# Fitting antibody loops to a DUF6894 domain

How does an antibody grip a surface where oily side chains lie beside charges and exposed backbone? Covering the oily parts is generally favorable, but a polar group stripped of water needs a new partner. That is the problem posed by our target, a DUF6894 domain-containing protein from Bradyrhizobium.

Here is the target: MATRYYFDIRNGEELYADRQGIELRDEETAAHEAMQSLLSMANDNPPLDKHNSLAFEVRTDQGPLFQVSLNRGITRR

And here is the starting antibody Fv: VH: EVQLVESGGGLVQPGGSLRLSCAASGFSIFFAGMNWVRQAPGKGLEWVSWITAFNGDTYYADSVKGRFTISRDNAKNSLSLQMNSLRDEDTAVYYCAKDMYSEIYRAMDVWGQGTTVTVSS VL: DIQMTQSPSSVSASVGDRVTITCRASQGISNYLAWYQQKPGKAPKFLIYAASKLASGVPSRFSGSGSGTDFTLTISSLQPEDFATYYCLQSYSNLLTFGGGTKVEIK

Backbone model:
Amino acid sequence: MATRYYFDIRNGEELYADRQGIELRDEETAAHEAMQSLLSMANDNPPLDKHNSLAFEVRTDQGPLFQVSLNRGITRR
Amino acid sequence: EVQLVESGGGLVQPGGSLRLSCAASGFSIFFAGMNWVRQAPGKGLEWVSWITAFNGDTYYADSVKGRFTISRDNAKNSLSLQMNSLRDEDTAVYYCAKDMYSEIYRAMDVWGQGTTVTVSS
Amino acid sequence: DIQMTQSPSSVSASVGDRVTITCRASQGISNYLAWYQQKPGKAPKFLIYAASKLASGVPSRFSGSGSGTDFTLTISSLQPEDFATYYCLQSYSNLLTFGGGTKVEIK
Repeated sequence: MATRYYFDIRNGEELYADRQGIELRDEETAAHEAMQSLLSMANDNPPLDKHNSLAFEVRTDQGPLFQVSLNRGITRR
Repeated sequence: EVQLVESGGGLVQPGGSLRLSCAASGFSIFFAGMNWVRQAPGKGLEWVSWITAFNGDTYYADSVKGRFTISRDNAKNSLSLQMNSLRDEDTAVYYCAKDMYSEIYRAMDVWGQGTTVTVSS
Repeated sequence: DIQMTQSPSSVSASVGDRVTITCRASQGISNYLAWYQQKPGKAPKFLIYAASKLASGVPSRFSGSGSGTDFTLTISSLQPEDFATYYCLQSYSNLLTFGGGTKVEIK
């Protein structure tokens, strides 16, 4: 049974809500799609300050499920 | 392999309508912005329309606004362009094109081979 | 709307020549500029994004530079397969615009 998953985009403090969503067969598929898209978006991002984070906050009509995130940065010691 | 294949082009009279389709494979169109771009015979490239990843917000060039409608069917993984009130100047090869996954740069990294629309009396 | 003025409209060159094509935006577009190559009867081919980043599989003889309003595409040593028409594209606006194109012809 397919479930509708929503892929909200977190960019730093800003959240861009996915109001449409897409029907996917299961949670593993949703996680895979989110990770693949996130990695592609990270490769395409401009060469900016490395403190920014990028994430998908994945939810269904039943509420939040999980987050897939990528942090790019240099930690100074 | 990421591929885009357009179809639905043909000969149509001014004032007529035509619907173009673009079948996508190797990726889900939900996660990528999708575009239509046209090229009139002997002319340069002209961007026509864009549908955003995720929410599917739509944008149009002024020359087609109100006459053309971009849409997608995420289940069929296909993009469409409904063209109404066609004019002689709409004669062109129409390409569908996928944005890079970055919403910032929006460079169209994958293109179809195009479908020809001819608007003639 | 952001207008893209591309020059020259055509250039005649020999294999081995250095070719430079320019693109000017009517307003600042930062580095949101891409370059495409198109051969007759074919779809455009993606070359460069973010003004200077080469797309996968593009030979290193291609390079892009510029920011703001003035951009260049350079082919350091022209090869037989490089004879084509080249287009710039701005993506700073939701309404994309192409330059008018530069045809690179054999001399």

Every structure and binding effect we discuss is computed, not measured. Numbering runs sequentially along each chain. Each step in this ranked series mutates the best design so far, which we call the incumbent.

## Step 1

We begin with heavy-chain S28R/light-chain Y49L. The predicted verdict is a gain, and both mutations carry forward.

In CDR-H1, S28 only grazes target I22 and E33. Arginine packs against E33 and forms a salt bridge, while heavy-chain Y101 gains a backbone hydrogen bond to target N45. Light-chain framework position 49 makes no lasting contact either way, so the charge pair is the likelier cause.

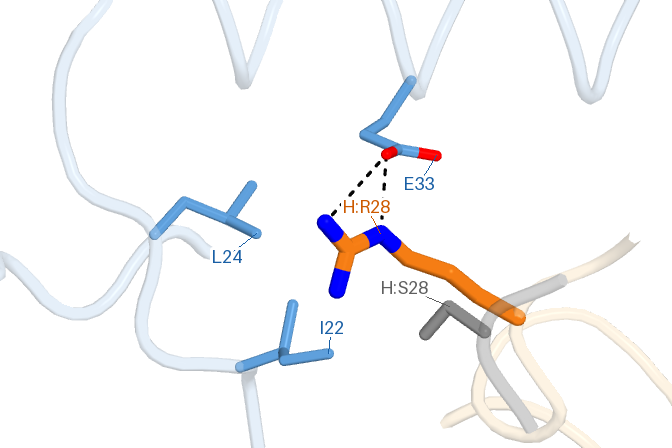
Heavy-chain S28R near target I22, L24 and E33, with the old side chain gray, the new one orange and target residues blue. Here and below, any dashes link polar atoms that lie close in one sampled model; the text goes by what most predictions agree on, which may be fewer bonds.

## Step 2

If light-chain Y32P/K53R is tested, it is expected to come out ahead of the incumbent. We keep both mutations.

In CDR-L2, K53 has no stable partner, whereas arginine hydrogen-bonds to the backbone of target D44 and rests against P46. Position 32 in CDR-L1 engages the target in neither form, though proline could act through loop shape.

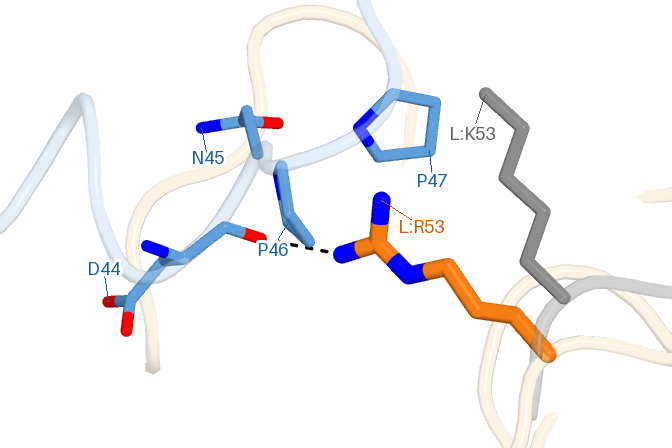
Light-chain K53R beside target D44, N45, P46 and P47.

## Step 3

The predicted affinity of heavy-chain F54W/N55K trails the incumbent's by a wide margin.

In CDR-H2, F54 lies against target F7, I9, D18 and F56, and N55 hydrogen-bonds to the backbone of target A17 and R19. The variant cannot be placed reliably, so we can only suspect that the larger side chains do not fit.

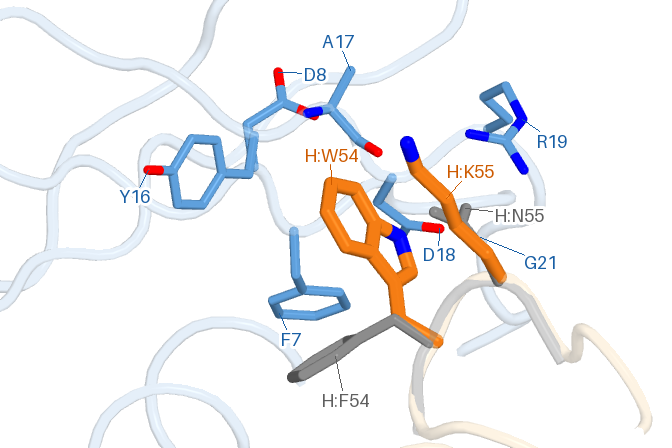
Heavy-chain F54W/N55K laid onto the incumbent's pose, near target F7, A17, D18 and R19.

## Step 4

Now take heavy-chain F30Y/F54Q/M100R: it improves predicted affinity and becomes the incumbent.

Y30 keeps phenylalanine's packing against target G21 and I22, and adds hydrogen bonds to D18 and the G21 backbone. Q54 trades aromatic packing for hydrogen bonds to target D18 and the F7 backbone. In CDR-H3, where methionine simply touches target D44, R100 adds a salt bridge and a bond to its backbone. Heavy-chain F31 loses contact with target E33.

Giving both aspartates polar partners plausibly explains the gain, though we cannot divide the credit.

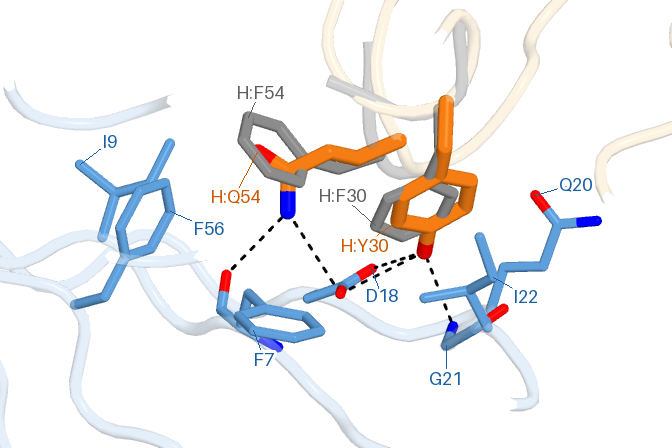
Heavy-chain F30Y/F54Q among target F7, D18, G21 and I22.

## Step 5

Following heavy-chain Q54N/N55S, modelled binding is sharply reduced.

Both side chains stay polar but get shorter. Position 54 loses its bonds to target F7 and D18, and position 55 loses those to the backbone of target A17, R19 and Q20. Polarity seems to help only when it can reach its partner.

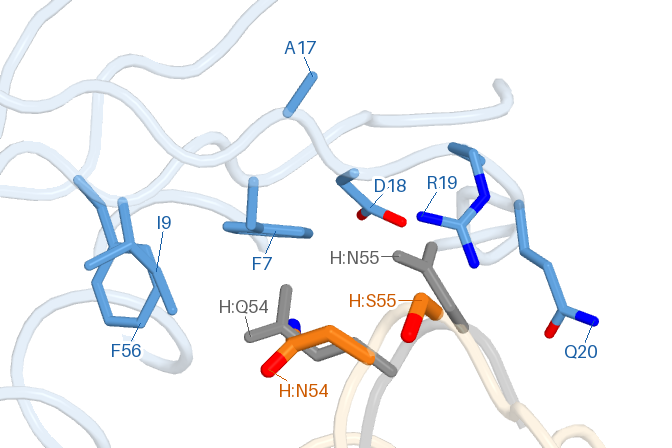
Heavy-chain Q54N/N55S beside target F7, A17, D18, R19 and Q20.

## Step 6

Next is heavy-chain N55G/G56N/Y101N. The computed verdict is a large loss.

G55 gives up the bonds to the target's loop backbone, although N56 finds one to target Q20. N101 retains most of tyrosine's contacts and adds a bond to the target S37 backbone, but no longer packs against D44. The new bonds apparently cannot repay what is lost.

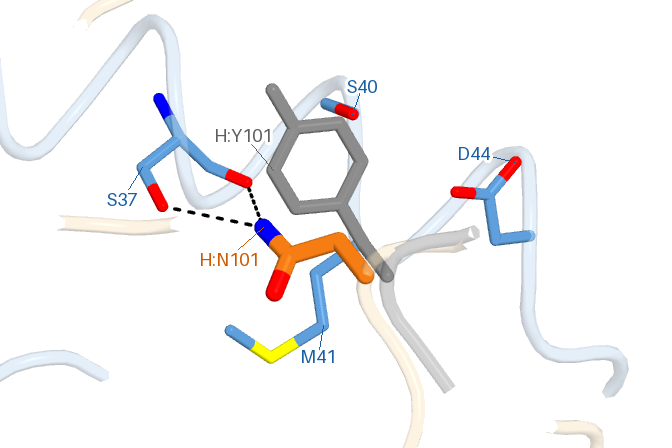
Heavy-chain Y101N against target S37, S40, M41 and D44.

## Step 7

If heavy-chain F31R/R100K is tested, it is expected to finish far behind the incumbent.

No dependable binding geometry emerges. In the incumbent, F31 sits against target F7, S37 and F56, a largely nonpolar patch that probably resists a charge. K100 keeps its positive charge but may not reproduce arginine's bonding to target D44.

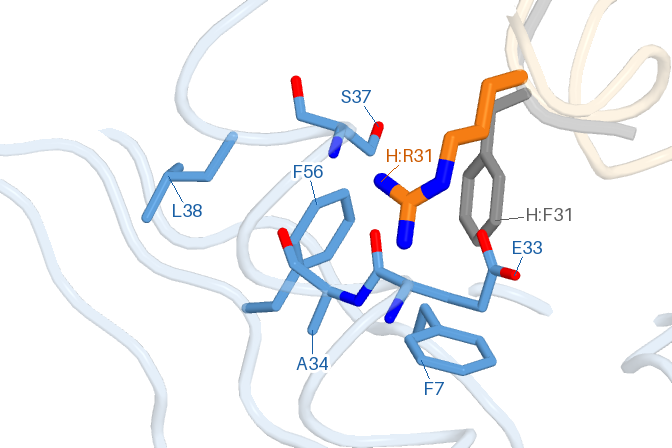
Heavy-chain F31R laid onto the incumbent's pose, near target F7, S37 and F56.

## Step 8

The computed affinity of heavy-chain Y30R/S102R with light-chain R53Y falls far short of the incumbent's.

The variant's placement is uncertain. It replaces the tyrosine bonded to target D18 and G21, and the small serine that touches target D44 and bonds to N45. Light-chain R53 by now only brushes target P46. Nearby acids, it seems, are not enough to make arginine welcome.

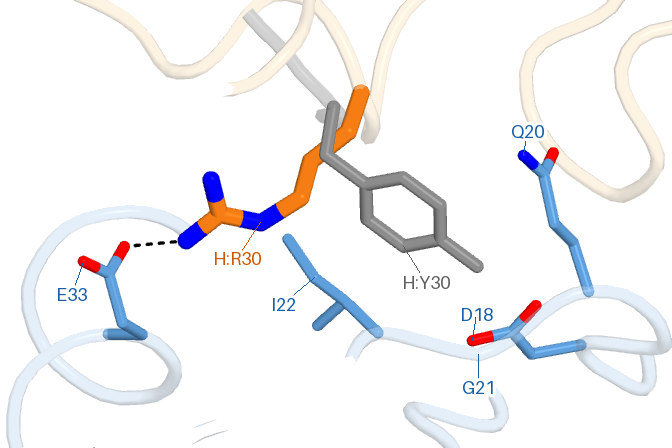
Heavy-chain Y30R near target D18, G21 and I22.

## Step 9

Consider heavy-chain Y30F/R100I: it weakens predicted affinity.

Both replacements still pack against the target, but the hydrogen bonds from these positions disappear, along with the salt bridge to target D44. This suggests that the hydroxyl, the charge or both contribute something beyond packing.

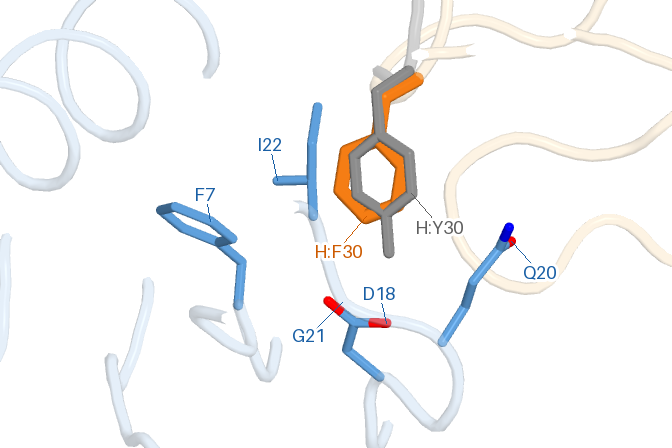
Heavy-chain Y30F beside target D18, Q20, G21 and I22.

## Step 10

Following heavy-chain G56I/light-chain R53A, predicted binding is reduced.

The old residues only skim target Q20 and P46, respectively, and the new ones make no consistent contact. Next door, however, heavy-chain N55 loses its bonds to the target A17 and R19 backbone while gaining contact with Q20. Glycine may permit a loop shape that holds N55 in place.

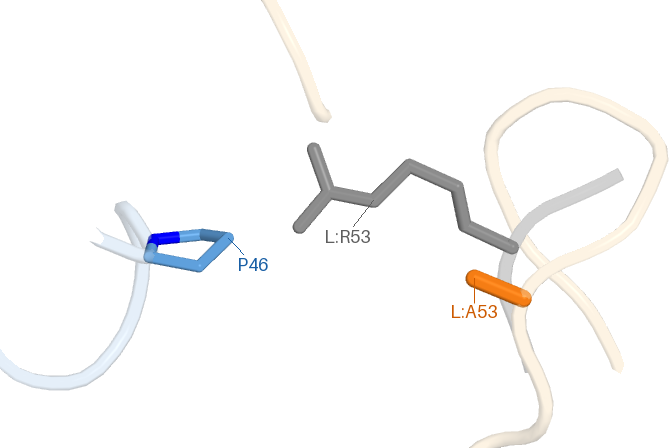
Light-chain R53A near target P46.

## Step 11

We turn to heavy-chain G56L/S102T. The predicted verdict is a large loss.

Two small residues grow, one beside target Q20 and one beside D44 and N45. Crowding or altered loop shape is conceivable, but there is no trustworthy pose whose contacts could explain the result.

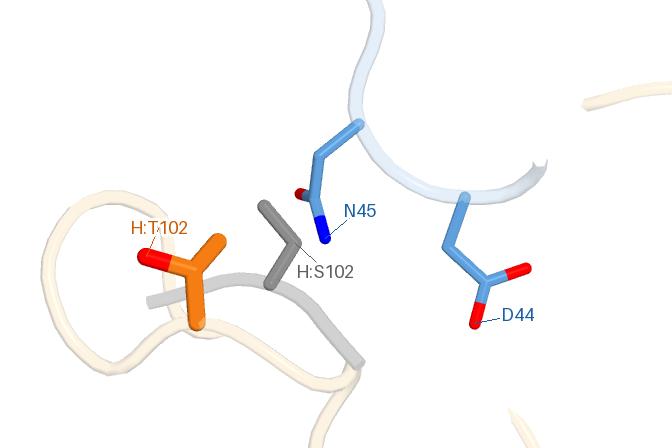
Heavy-chain S102T beside target D44 and N45.

## Step 12

If heavy-chain R28N/Y30G/R100P is tested, we expect it to land far behind the incumbent.

The mutations remove the arginines paired with target E33 and D44, plus the ring lying on D18, G21 and I22. Glycine and proline may also disturb the loops, though the variant's pose is too uncertain to tell.

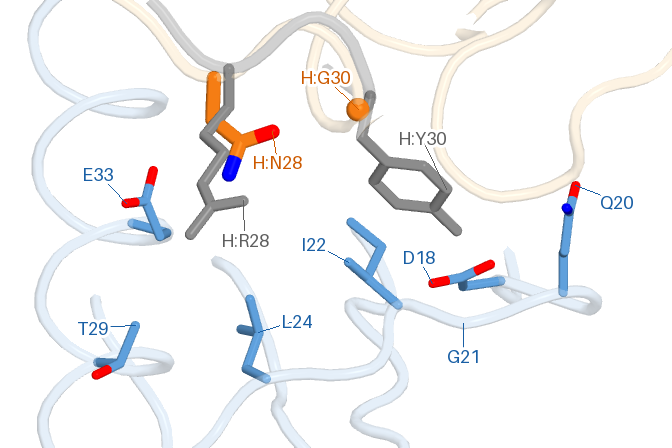
Heavy-chain R28N/Y30G near target D18, G21, I22 and E33.

## Step 13

The modelled affinity of heavy-chain R28K/R100S trails that of the incumbent.

K28 still touches target E33, and S100 still touches target D44, but neither forms a salt bridge. Lysine carries the same charge as arginine, so pairing with E33 may depend on arginine's reach and broad guanidinium group.

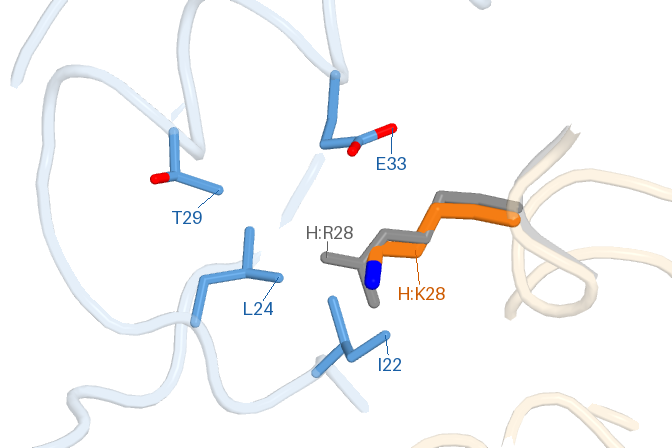
Heavy-chain R28K near target L24, T29 and E33.

## Step 14

Now consider heavy-chain R28Y/S102T: it greatly weakens predicted affinity.

Y28 spreads across target L24, T29 and E33 but cannot form the salt bridge, and T102 loses serine's bond to target N45. Other contacts shift too, with heavy-chain F31 leaving target S37 and F56 for E33. The added packing seems a poor exchange.

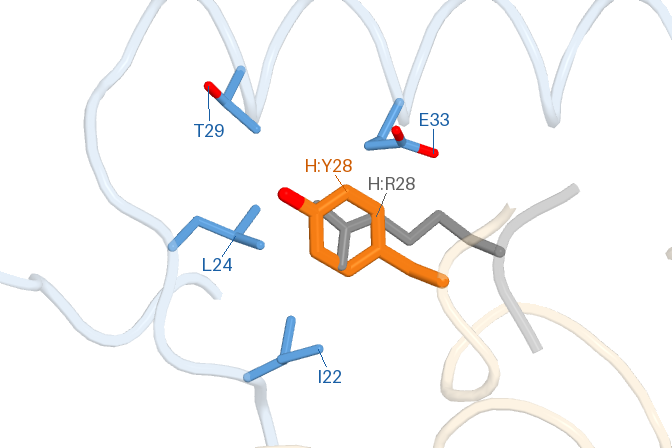
Heavy-chain R28Y beside target L24, T29 and E33.

## Step 15

Following heavy-chain F31V/S102H, computed binding drops steeply.

Valine may be too short to span target F7, S37 and F56, and histidine too bulky beside D44 and N45. Both ideas are conjecture, since the variant has no reliable placement.

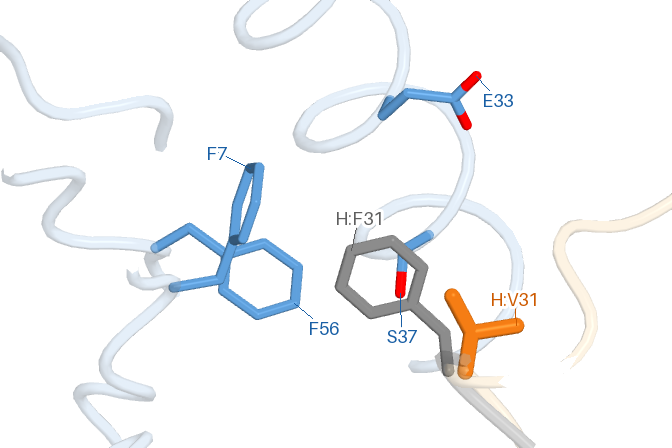
Heavy-chain F31V laid onto the incumbent's pose, near target F7, E33, S37 and F56.

## Step 16

We come to heavy-chain R28T/Y30F/R100M. The predicted verdict is a loss.

T28 hydrogen-bonds to target E33, F30 lies against target Q20, G21 and I22, and M100 touches target D44. All three stay in contact, so the missing salt bridges and tyrosine hydrogen bonds are the likely cost.

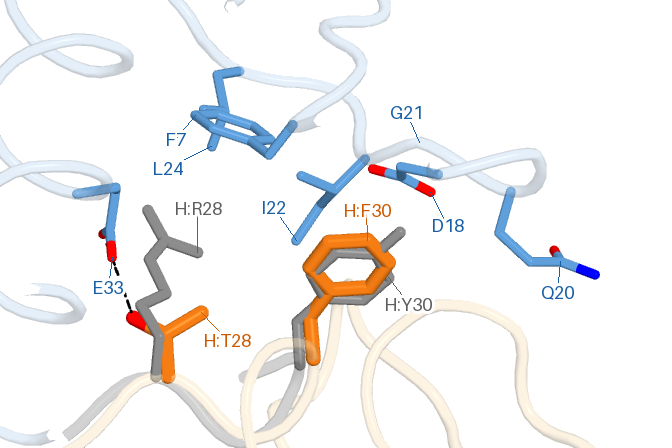
Heavy-chain R28T/Y30F near target D18, G21, I22 and E33.

## What this target wants

The best design is the one from step 4, predicted to bind far better than the start. It carries heavy-chain S28R/F30Y/F54Q/M100R and light-chain Y32P/Y49L/K53R.

Here is its sequence: VH: EVQLVESGGGLVQPGGSLRLSCAASGFRIYFAGMNWVRQAPGKGLEWVSWITAQNGDTYYADSVKGRFTISRDNAKNSLSLQMNSLRDEDTAVYYCAKDRYSEIYRAMDVWGQGTTVTVSS VL: DIQMTQSPSSVSASVGDRVTITCRASQGISNPLAWYQQKPGKAPKFLILAASRLASGVPSRFSGSGSGTDFTLTISSLQPEDFATYYCLQSYSNLLTFGGGTKVEIK

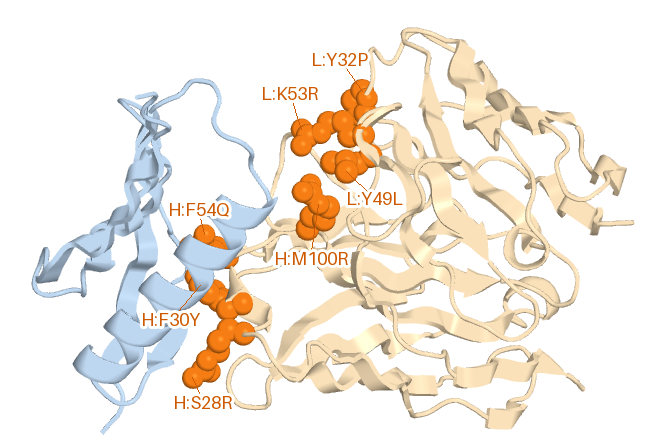
The whole final complex, with the target pale blue, the binder pale orange and side chains that differ from the start as orange spheres.

The predictions favor an interface carried by the heavy chain. Arginines at 28 and 100 pair with the target's helical acids, E33 and D44. Heavy-chain Y30 and Q54 share target D18 and, together with N55, bond to the target's backbone. Heavy-chain F31 and Y101 supply aromatic packing, the first against target F7, S37 and F56, the second against S40, M41 and D44. Small residues appear to suit heavy-chain 56 and 102, while the light chain contributes little direct contact.

The predictions disfavor giving up the salt bridges, shortening the polar side chains at heavy-chain 54 and 55, replacing the CDR-H1 rings with charged or small residues, and enlarging heavy-chain G56 or S102. Because the mutations come in groups, each preference is an inference. Together they favor keeping aromatic packing while giving the target's acids and exposed backbone partners of suitable length and shape.